The binder, an antibody Fv, covered a compact patch on a DUF4649 domain-containing protein from Lentilactobacillus: the end of a helix, the acidic loop following it, and a tyrosine from another helix.

Target sequence: MLEITYKNGSSLSKISYNSVEDFIANQRLETPDLEDYYEITSVTIDGKELQLSDSTILGLYKQLTA

Starting design: VH: EVQLLESGGGVVQPGGSLRLSCAASGFTVSSNSMNWVRQAPGRGLEWVSAIYPGDGNTYYADSVKGRFTISRDNSKNTLYLQMNSLRAEDTAVYYCAKGKEISVGSHKVYPLDYWGQGTLVTVSS VL: DIVMTQSPLSLPVTPGEPASISCRSSQSLEFGGLPSNLDWYLQKPGQSPQLLIYLVSKRASGVPDRFSGSGSGTDFTLKISRVEAEDVGVYYCMQVFLRIRTFGQGTRLEIK

The predicted pose of the binder on its target:
């Protein structure tokens, strides 16, 4: 349901989570799937684009847990 | 037998620099998370920085970000902390600590299972 | 960032009696059913810290079974079933969140 397109250096990658809560739980791990500094190019929730004030994984995390 | 020995502490003026070293034996620094933790005189513990196995990703407490750099030299099995733009509040004993890799499902955690004896850094005019 | 708050800050205990130390986080440390990444450390007088408990409740190697950890969410507890003289020192909880480690301010355990 949550889909993230992000950059790690020159590579563009996609990852999805069944829910916002699954992403949040993953980012709380010591070794999460995504580094907090990765740049987000697109994020959707149930296909609907989410606008970010800080287009990093950490920015997404903070916006979703605010 | 795991051993960690910190060195490089001393007295330095505000704005100065120091480089701390942590010589490790009994394990490979590149295969573990390695951490710096400090303790100001009479105060509690404060985590400073970590470097993780693999790609060597690094993380810093907000209080030191941009001023301190953690690194390792795998050929010497040694961890470093480069401290620049030192301030009075950086005065502390600096501990080197090893994080043991523990698997939790498909991810890892790194509790700090071995600590060095510490090296004192004093920042004063 | 997450703040870890310990209580009490000072804990005088009669030998042989139980002790309990509380650690509270400013945000939930739940990991969707996985143990929270919360550790307990002991610093004995004049020594470096040592690991006691990791993942809330797991004892580190060589730690006696009189030490136990519990908790979830924001509230965590370290218990000592029968305090011994060698248990004196400062106890710290520590959490890992977004790869940042945060210690509580410490609880000084003393024999009275």
């Amino acid at each position: 349901m949550l889909e993230i397109t992000y950059k790690n250096g020159s590579s563009l990658s996609k990852i999805s989570y069944n829910s916002v809560e699954d992403f949040i739980a993953n980012q709380r791990l010591e070794t999460p799937d995504l580094e907090d500094y990765y740049e987000i190019t697109s994020v959707t929730i149930d296909g609907k684009e989410l606008q970010l004030s800080d287009s990093t994984i950490l920015g997404l995390y903070k916006q979703l847990t605010a | 037998e795991v051993q960690l020995l910190e060195s490089g502490g001393g007295v330095v003026q505000p704005g100065g620099s120091l480089r701390l070293s942590c010589a490790a034996s009994g394990f490979t620094v590149s295969s573990n998370s390695m951490n710096w933790v400090r303790q100001a005189p009479g105060r509690g513990l404060e985590w400073v920085s970590a470097i993780y196995p693999g790609d060597g990703n690094t993380y810093y407490a907000d209080s030191v970000k941009g001023r301190f750099t953690i690194s390792r030299d795998n050929s010497k099995n040694t961890l470093y902390l480069q401290m620049n733009s030192l301030r009075a509040e950086d005065t502390a004993v600096y501990y080197c600590a090893k994080g043991k890799e523990i698997s939790v499902g498909s991810h890892k955690v790194y509790p700090l299972d071995y600590w060095g004896q510490g090296t004192l850094v004093t920042v004063s005019s | 960032d997450i703040v870890m708050t310990q209580s009490p800050l000072s804990l005088p205990v009669t030998p042989g009696e139980p002790a309990s130390i509380s650690c509270r986080s400013s945000q939930s440390l739940e990991f969707g059913g996985l143990p929270s990444n919360l550790d307990w450390y002991l610093q004995k007088p004049g020594q470096s810290p040592q690991l006691l408990i990791y993942l809330v409740s797991k004892r580190a190697s060589g730690v006696p079974d009189r030490f136990s950890g519990s908790g979830s969410g924001t509230d965590f507890t370290l218990k000592i079933s029968r305090v011994e003289a060698e248990d004196v020192g400062v106890y710290y909880c520590m959490q890992v969140f977004l790869r940042i480690r945060t210690f509580g301010q410490g609880t000084r355990l003393e024999i009275k």

All structures and binding effects here were computed, not measured, and may be mistaken. Binder residues carry HC (heavy chain) or LC (light chain), and unprefixed residues are the target's. Numbering runs sequentially along each chain. A mutant's changes were carried forward only if it outperformed the best design so far.

## Mutant 1: HC position 57

The first change was N to Y at HC position 57, in CDR-H2, where the asparagine hydrogen-bonded to target E35. It was predicted to be a wash. The tyrosine lay against target Y37 instead, while LC L98 lost touch with Q27. The gain and the losses may have cancelled, and the starting design stayed.

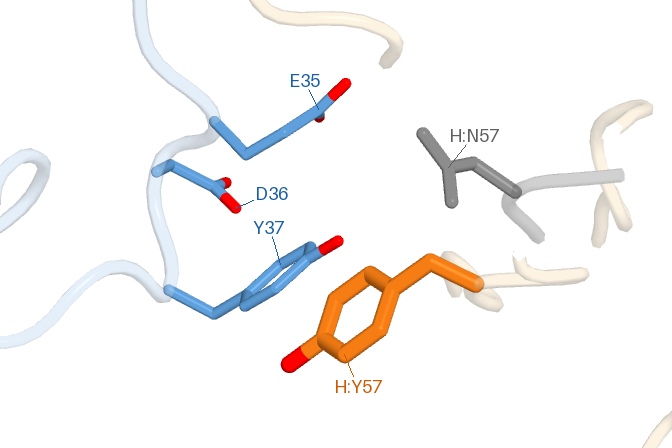
N to Y at HC position 57 near target E35, D36 and Y37, with the old side chain gray, the new one orange and target residues blue. Here and below, any dashes link polar atoms that lie close in one sampled model; only those that persist from model to model count as bonds in the text.

## Mutant 2: LC positions 30 and 31

This mutant combined E to L at LC position 30 with F to Y at LC position 31, both in CDR-L1. The glutamate had grazed target R28, and the phenylalanine had rested on R28 and L29. When both were introduced, predicted binding held steady. The leucine remained peripheral. The tyrosine preserved the ring's contacts and added a hydrogen bond to the R28 backbone, without evident benefit.

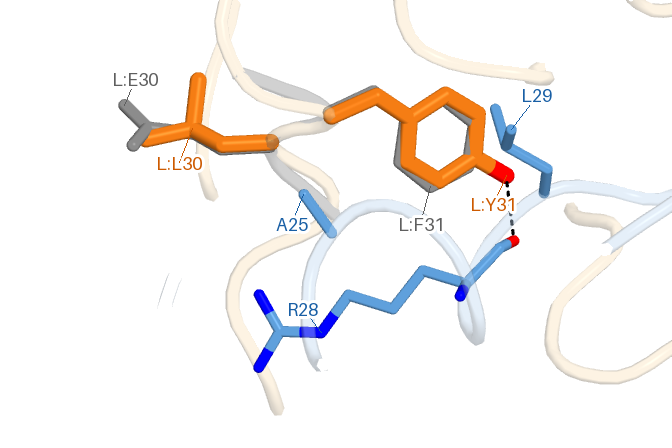
E to L at LC position 30 and F to Y at LC position 31, with target A25, R28 and L29.

## Mutant 3: HC position 52

Next came Y to K at HC position 52, in CDR-H2, replacing a ring that touched and hydrogen-bonded to target E30. Set against the best design so far, the mutant was predicted to bind tighter, and it was kept.

The lysine formed a salt bridge with target E35, and its positive charge probably suited the acidic loop. Other contacts shifted too: HC Y110 met T31, and LC L98 and LC R99 bonded to the backbone of R28 and Q27, respectively. LC F97 left Y61, and LC L98 left Q27.

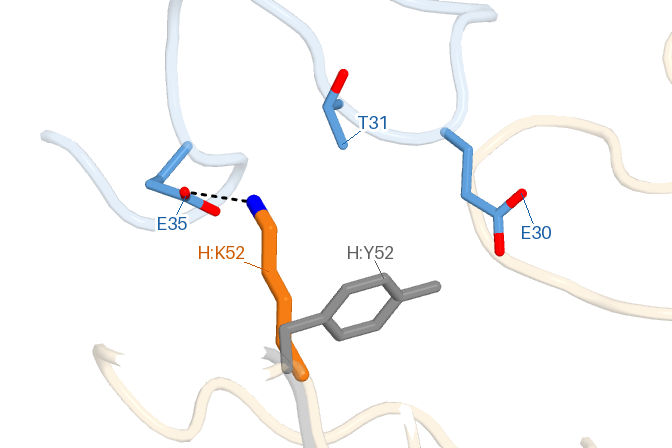
Y to K at HC position 52, with target E30, T31 and E35.

## Mutant 4: LC position 37

The change N to E at LC position 37, in CDR-L1, replaced a hydrogen-bond partner of target E30. Engineered into the best design so far, it loosened predicted binding. Two carboxylates now sat close together and probably repelled each other. Neighboring contacts with target L29, E30 and T31 were also lost.

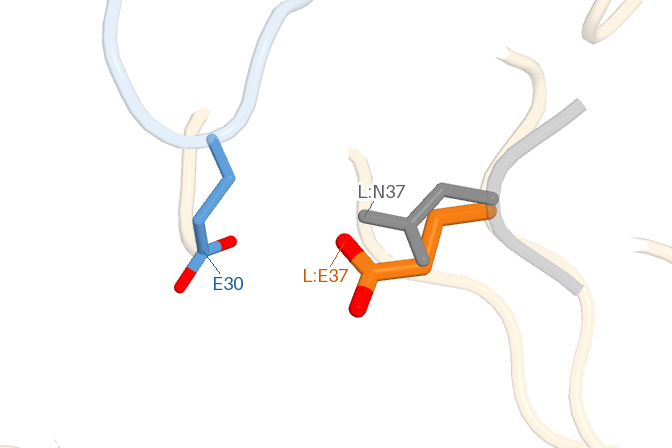
N to E at LC position 37, beside target E30.

## Mutant 5: HC position 52

Here the change was K to D at HC position 52, whose lysine had paired with target E35. The prediction was a large setback. No reliable bound arrangement emerged, so there were no contacts to interpret, but replacing a salt bridge with an acid facing an acid was a plausible cause.

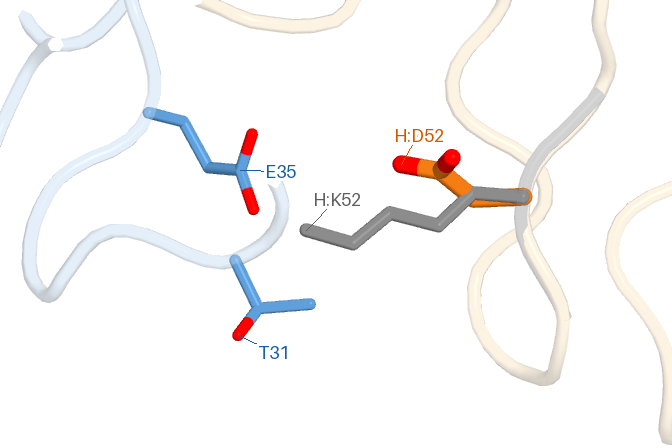
K to D at HC position 52, overlaid on the earlier design's pose, with target T31 and E35.

## Mutant 6: LC positions 31 and 97

F to P at LC position 31 came with F to Y at LC position 97, in CDR-L3. Both rings had touched target R28, and the first also L29. When the pair was introduced, computed binding declined.

The proline retained only L29, while the tyrosine kept R28 and hydrogen-bonded to Y61. HC Y110 lost T31, and LC L98 lost its backbone bond to R28. Removing the ring at LC position 31 may have outweighed the new bond, though neither change was tested alone.

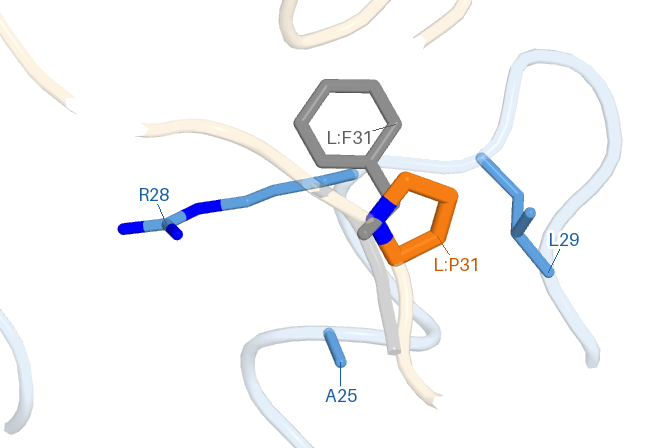
F to P at LC position 31, with target A25, R28 and L29.

## Mutant 7: HC position 57

N to Y at HC position 57 returned, now alongside HC K52. The asparagine still hydrogen-bonded to target E35. Compared with the best design so far, this mutant was predicted to bind tighter, and it was carried forward.

The tyrosine again lay against target Y37. This time HC D55 also gained a hydrogen bond to Y37 and HC Y59 one to D36, although LC L98 lost its backbone bond to R28. With the lysine holding E35, the asparagine had perhaps become dispensable. The value of a change could thus depend on its neighbors.

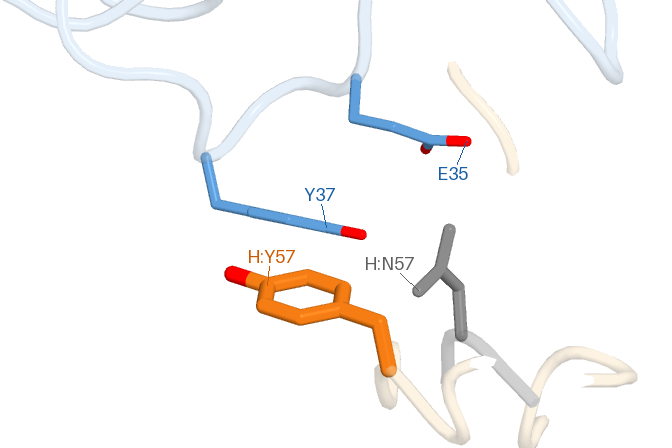
N to Y at HC position 57, with target E35 and Y37.

## Mutant 8: LC position 31

F to R at LC position 31 replaced the ring resting on target R28 and L29. Built into the best design so far, it greatly loosened modelled binding. The arginine only skimmed R28, L29 and E30. A flexible, charged side chain was probably a poor substitute for an aromatic face, particularly beside another arginine.

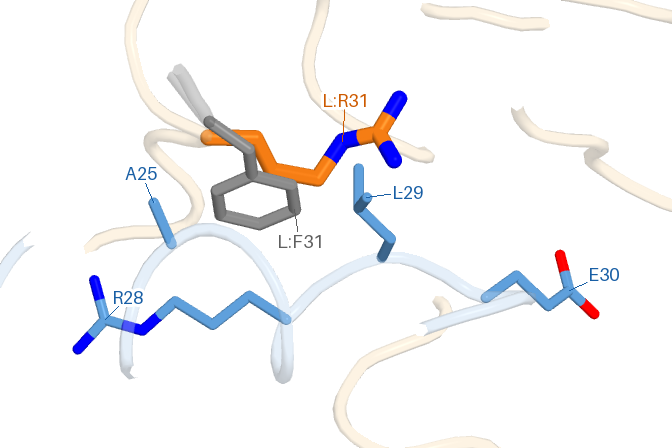
F to R at LC position 31, with target A25, R28, L29 and E30.

## Mutant 9: LC positions 99 and 101

Two CDR-L3 changes came together: R to K at LC position 99 and R to A at LC position 101. LC R99 had bonded to the backbone of target Q27 and L29, lain against E30 and P32, and formed a salt bridge with D36. LC R101 had formed one with E30.

The pair was predicted to be a major setback. The binder could not be placed with confidence. Disturbing two charged anchors was a likely reason, but their shares could not be separated.

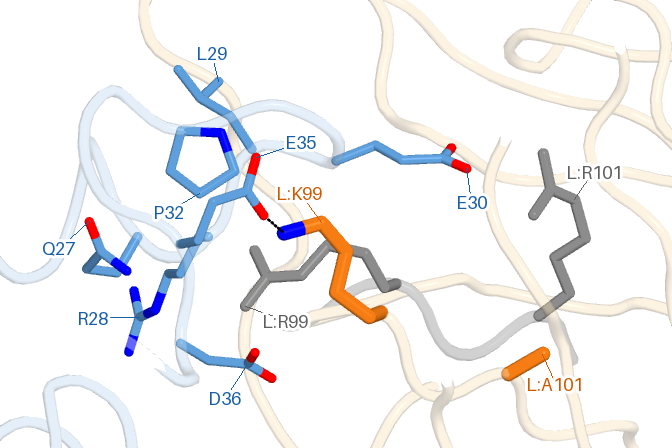
R to K at LC position 99 and R to A at LC position 101, with target residues including Q27, L29, E30, P32 and D36.

## Mutant 10: LC position 99

R to N at LC position 99 altered only the arginine whose contacts stretched from target Q27 to D36. When it was introduced, predicted binding fell sharply, again without a dependable pose. A short, neutral asparagine presumably could not reach both the target backbone and D36, or supply a salt bridge.

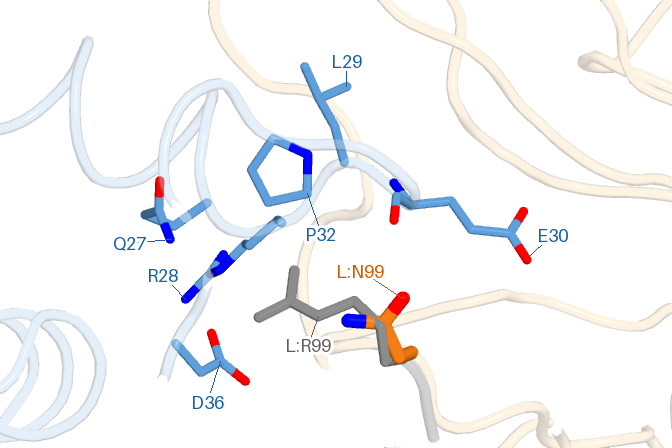
R to N at LC position 99, with target Q27, R28, L29, E30, P32 and D36.

## Mutant 11: HC position 106 and LC position 31

S to R at HC position 106, in CDR-H3, accompanied F to R at LC position 31. The serine had no consistent target contact, while the phenylalanine covered R28 and L29. Against the best design so far, the mutant was expected to bind far more weakly. HC R106 formed a salt bridge with D33, but LC R31 rested only on L29. The new bridge apparently could not make up for the missing ring.

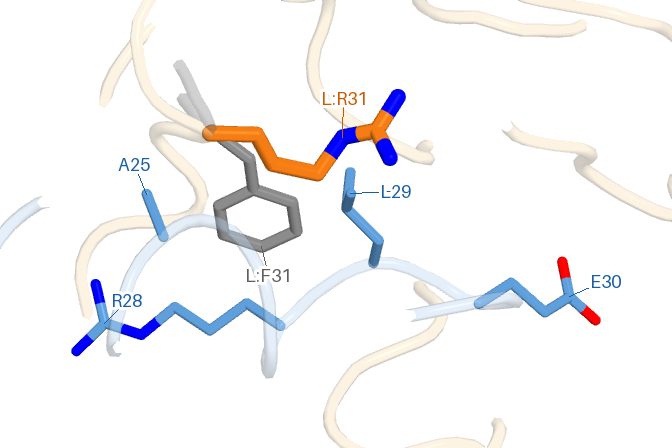
F to R at LC position 31, with target A25, R28, L29 and E30.

## Mutant 12: HC position 107

H to D at HC position 107, in CDR-H3, replaced a histidine lying against target L29. Engineered into the best design so far, it preserved predicted binding. The aspartate touched L29 and E30 and hydrogen-bonded to the E30 and T31 backbone and the T31 side chain. However, HC K108 and HC Y110 lost their backbone bonds to that same stretch, suggesting an even trade.

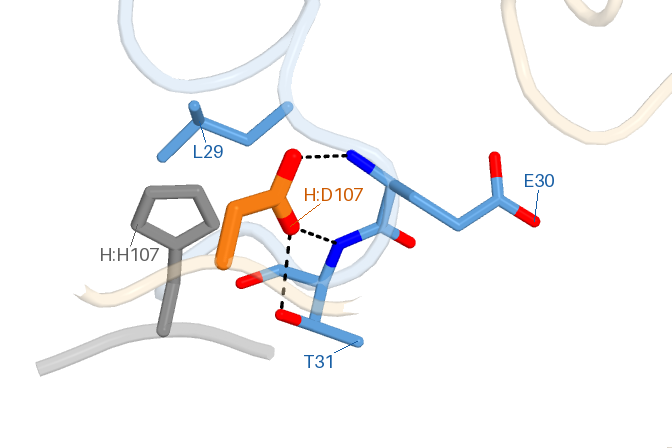
H to D at HC position 107, with target L29, E30 and T31.

## Mutant 13: LC position 37

N to E at LC position 37 was repeated with HC Y57 present, again replacing the amide bonded to target E30. It was predicted to be a setback. The glutamate pressed against E30, and although LC F31 gained contact with A25, repulsion between the acids probably dominated.

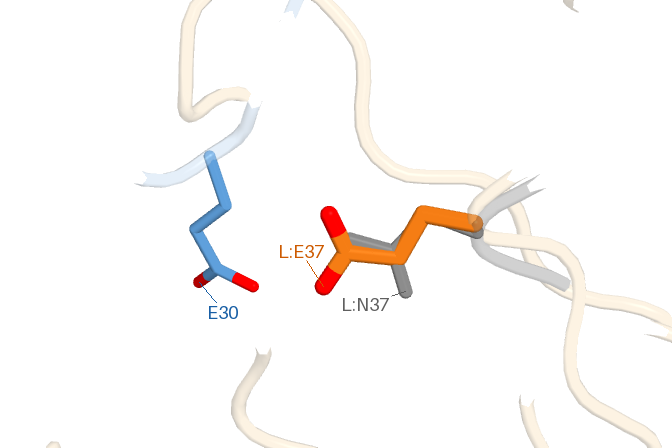
N to E at LC position 37, beside target E30.

## Mutant 14: LC position 101

R to Y at LC position 101 replaced the arginine paired with target E30. When it was introduced, modelled binding declined. The tyrosine touched and hydrogen-bonded to E30, and LC L98 regained its backbone bond to R28. A neutral hydrogen bond seemed to serve this glutamate less well than a positive charge.

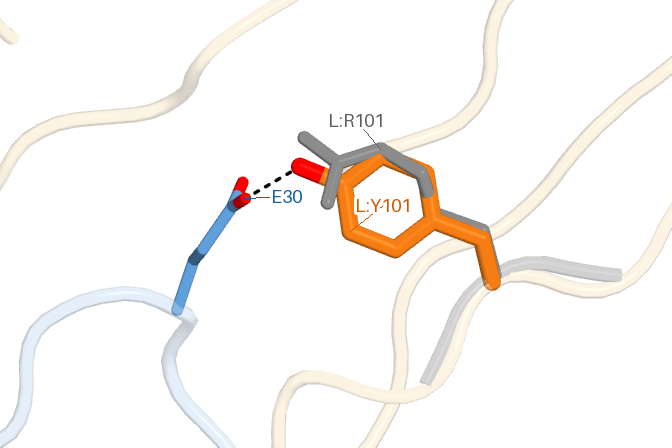
R to Y at LC position 101, beside target E30.

## Mutant 15: LC position 98

L to A at LC position 98, in CDR-L3, shortened a side chain that leaned on target Y61. Relative to the best design so far, the mutant was predicted to bind much more weakly. The alanine made a backbone-to-backbone hydrogen bond with R28 but no longer reached Y61, suggesting that the leucine's hydrophobic bulk was what mattered.

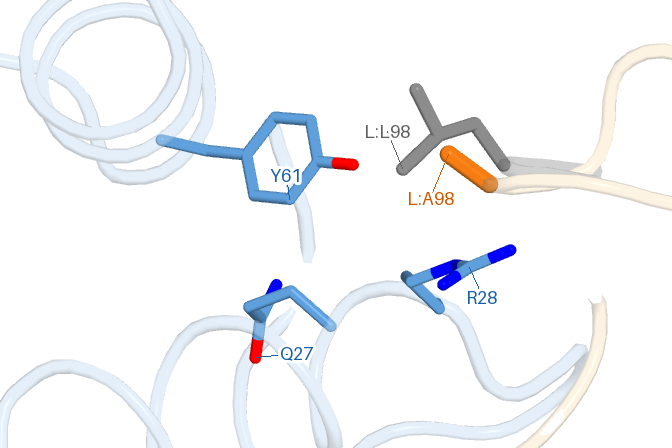
L to A at LC position 98, with target Q27, R28 and Y61.

## Mutant 16: HC positions 106 and 107

S to R at HC position 106 was paired with H to D at HC position 107. The serine had lacked a stable partner, and the histidine had touched target L29. Built into the best design so far, the pair left predicted binding about the same. The arginine merely brushed T31. The aspartate again bonded to E30 and T31, while HC Y110 and LC N37 lost their bonds to E30, probably another exchange without net gain.

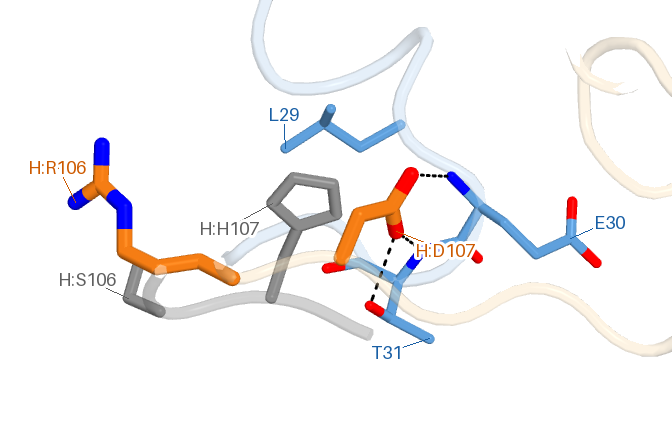
S to R at HC position 106 and H to D at HC position 107, with target L29, E30 and T31.

## Mutant 17: LC positions 34 and 37

L to Y at LC position 34 came with N to E at LC position 37, both in CDR-L1. The leucine had scarcely reached target L29, and the asparagine had hydrogen-bonded to E30. The pair was predicted to be an improvement, and both changes were kept.

The tyrosine spread over target A25, N26 and L29 and hydrogen-bonded to N26. The glutamate bonded to the E30 backbone, though the like charges remained close. LC F31 gained A25, and LC L98 recovered its backbone bond to R28. Mutant 13 differed only in lacking the tyrosine, so the gain most likely came from this fuller coverage of the helix, which may also have helped accommodate the glutamate.

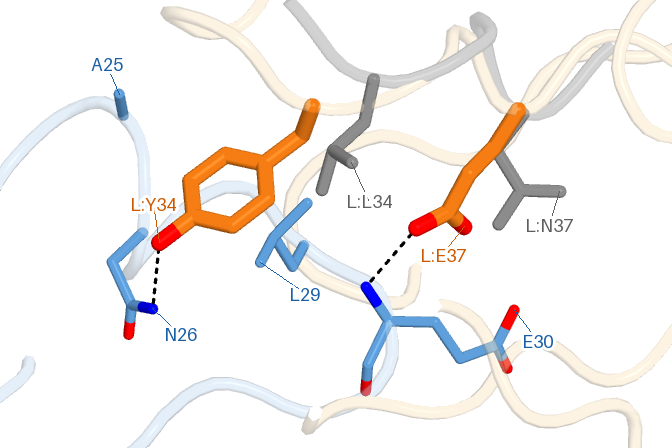
L to Y at LC position 34 and N to E at LC position 37, with target A25, N26, L29 and E30.

## Mutant 18: LC position 96

V to Y at LC position 96, in CDR-L3, enlarged a residue sitting against target E30. When it was introduced, predicted binding dropped steeply. The tyrosine still touched E30, and LC E37 no longer held its charge close to that acid, so the contacts did not explain the drop. Crowding was one possibility.

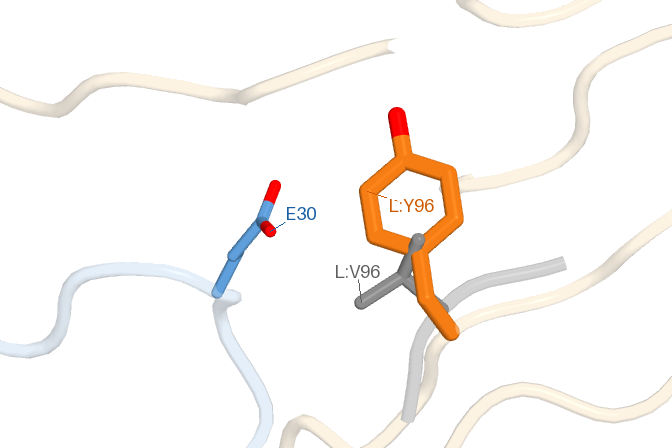
V to Y at LC position 96, beside target E30.

## What the predictions favored

The best design overall was mutant 17, predicted to bind far better than the start. It carried Y to K at HC position 52, N to Y at HC position 57, L to Y at LC position 34 and N to E at LC position 37.

Final design: VH: EVQLLESGGGVVQPGGSLRLSCAASGFTVSSNSMNWVRQAPGRGLEWVSAIKPGDGYTYYADSVKGRFTISRDNSKNTLYLQMNSLRAEDTAVYYCAKGKEISVGSHKVYPLDYWGQGTLVTVSS VL: DIVMTQSPLSLPVTPGEPASISCRSSQSLEFGGYPSELDWYLQKPGQSPQLLIYLVSKRASGVPDRFSGSGSGTDFTLKISRVEAEDVGVYYCMQVFLRIRTFGQGTRLEIK

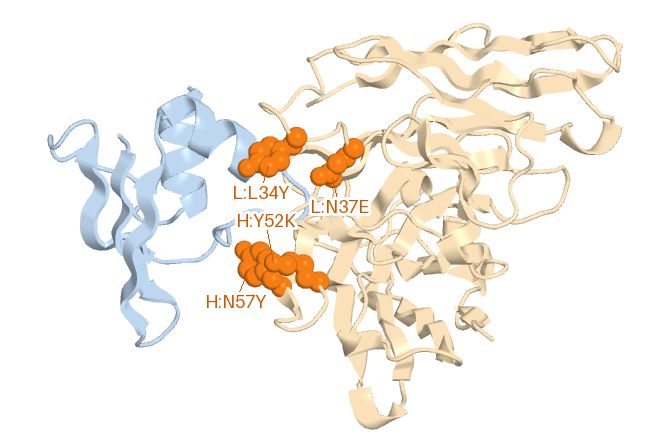
The whole final complex, with the target pale blue, the binder pale orange and side chains that differ from the start as orange spheres.

Along the target's acidic loop, the predictions favored long, positive side chains: HC K52 for E35, LC R101 for E30, and LC R99 for D36 and the nearby backbone. Placement seemed to matter, since an extra arginine at HC position 106 brought no evident gain.

Around those charges, they favored aromatic or bulky hydrophobic residues: a phenylalanine or tyrosine ring at LC position 31 against R28, tyrosine at LC position 34 over A25, N26 and L29, leucine at LC position 98 against Y61, and, once HC K52 was present, tyrosine at HC position 57 against Y37.

They disfavored an acid at HC position 52, arginine at LC position 31, shortening LC L98, replacing either CDR-L3 arginine, and putting a large ring in place of the compact LC V96. Glutamate at LC position 37 was unfavorable alone and was carried forward only with LC Y34. Extra hydrogen bonds offered little when they displaced existing ones.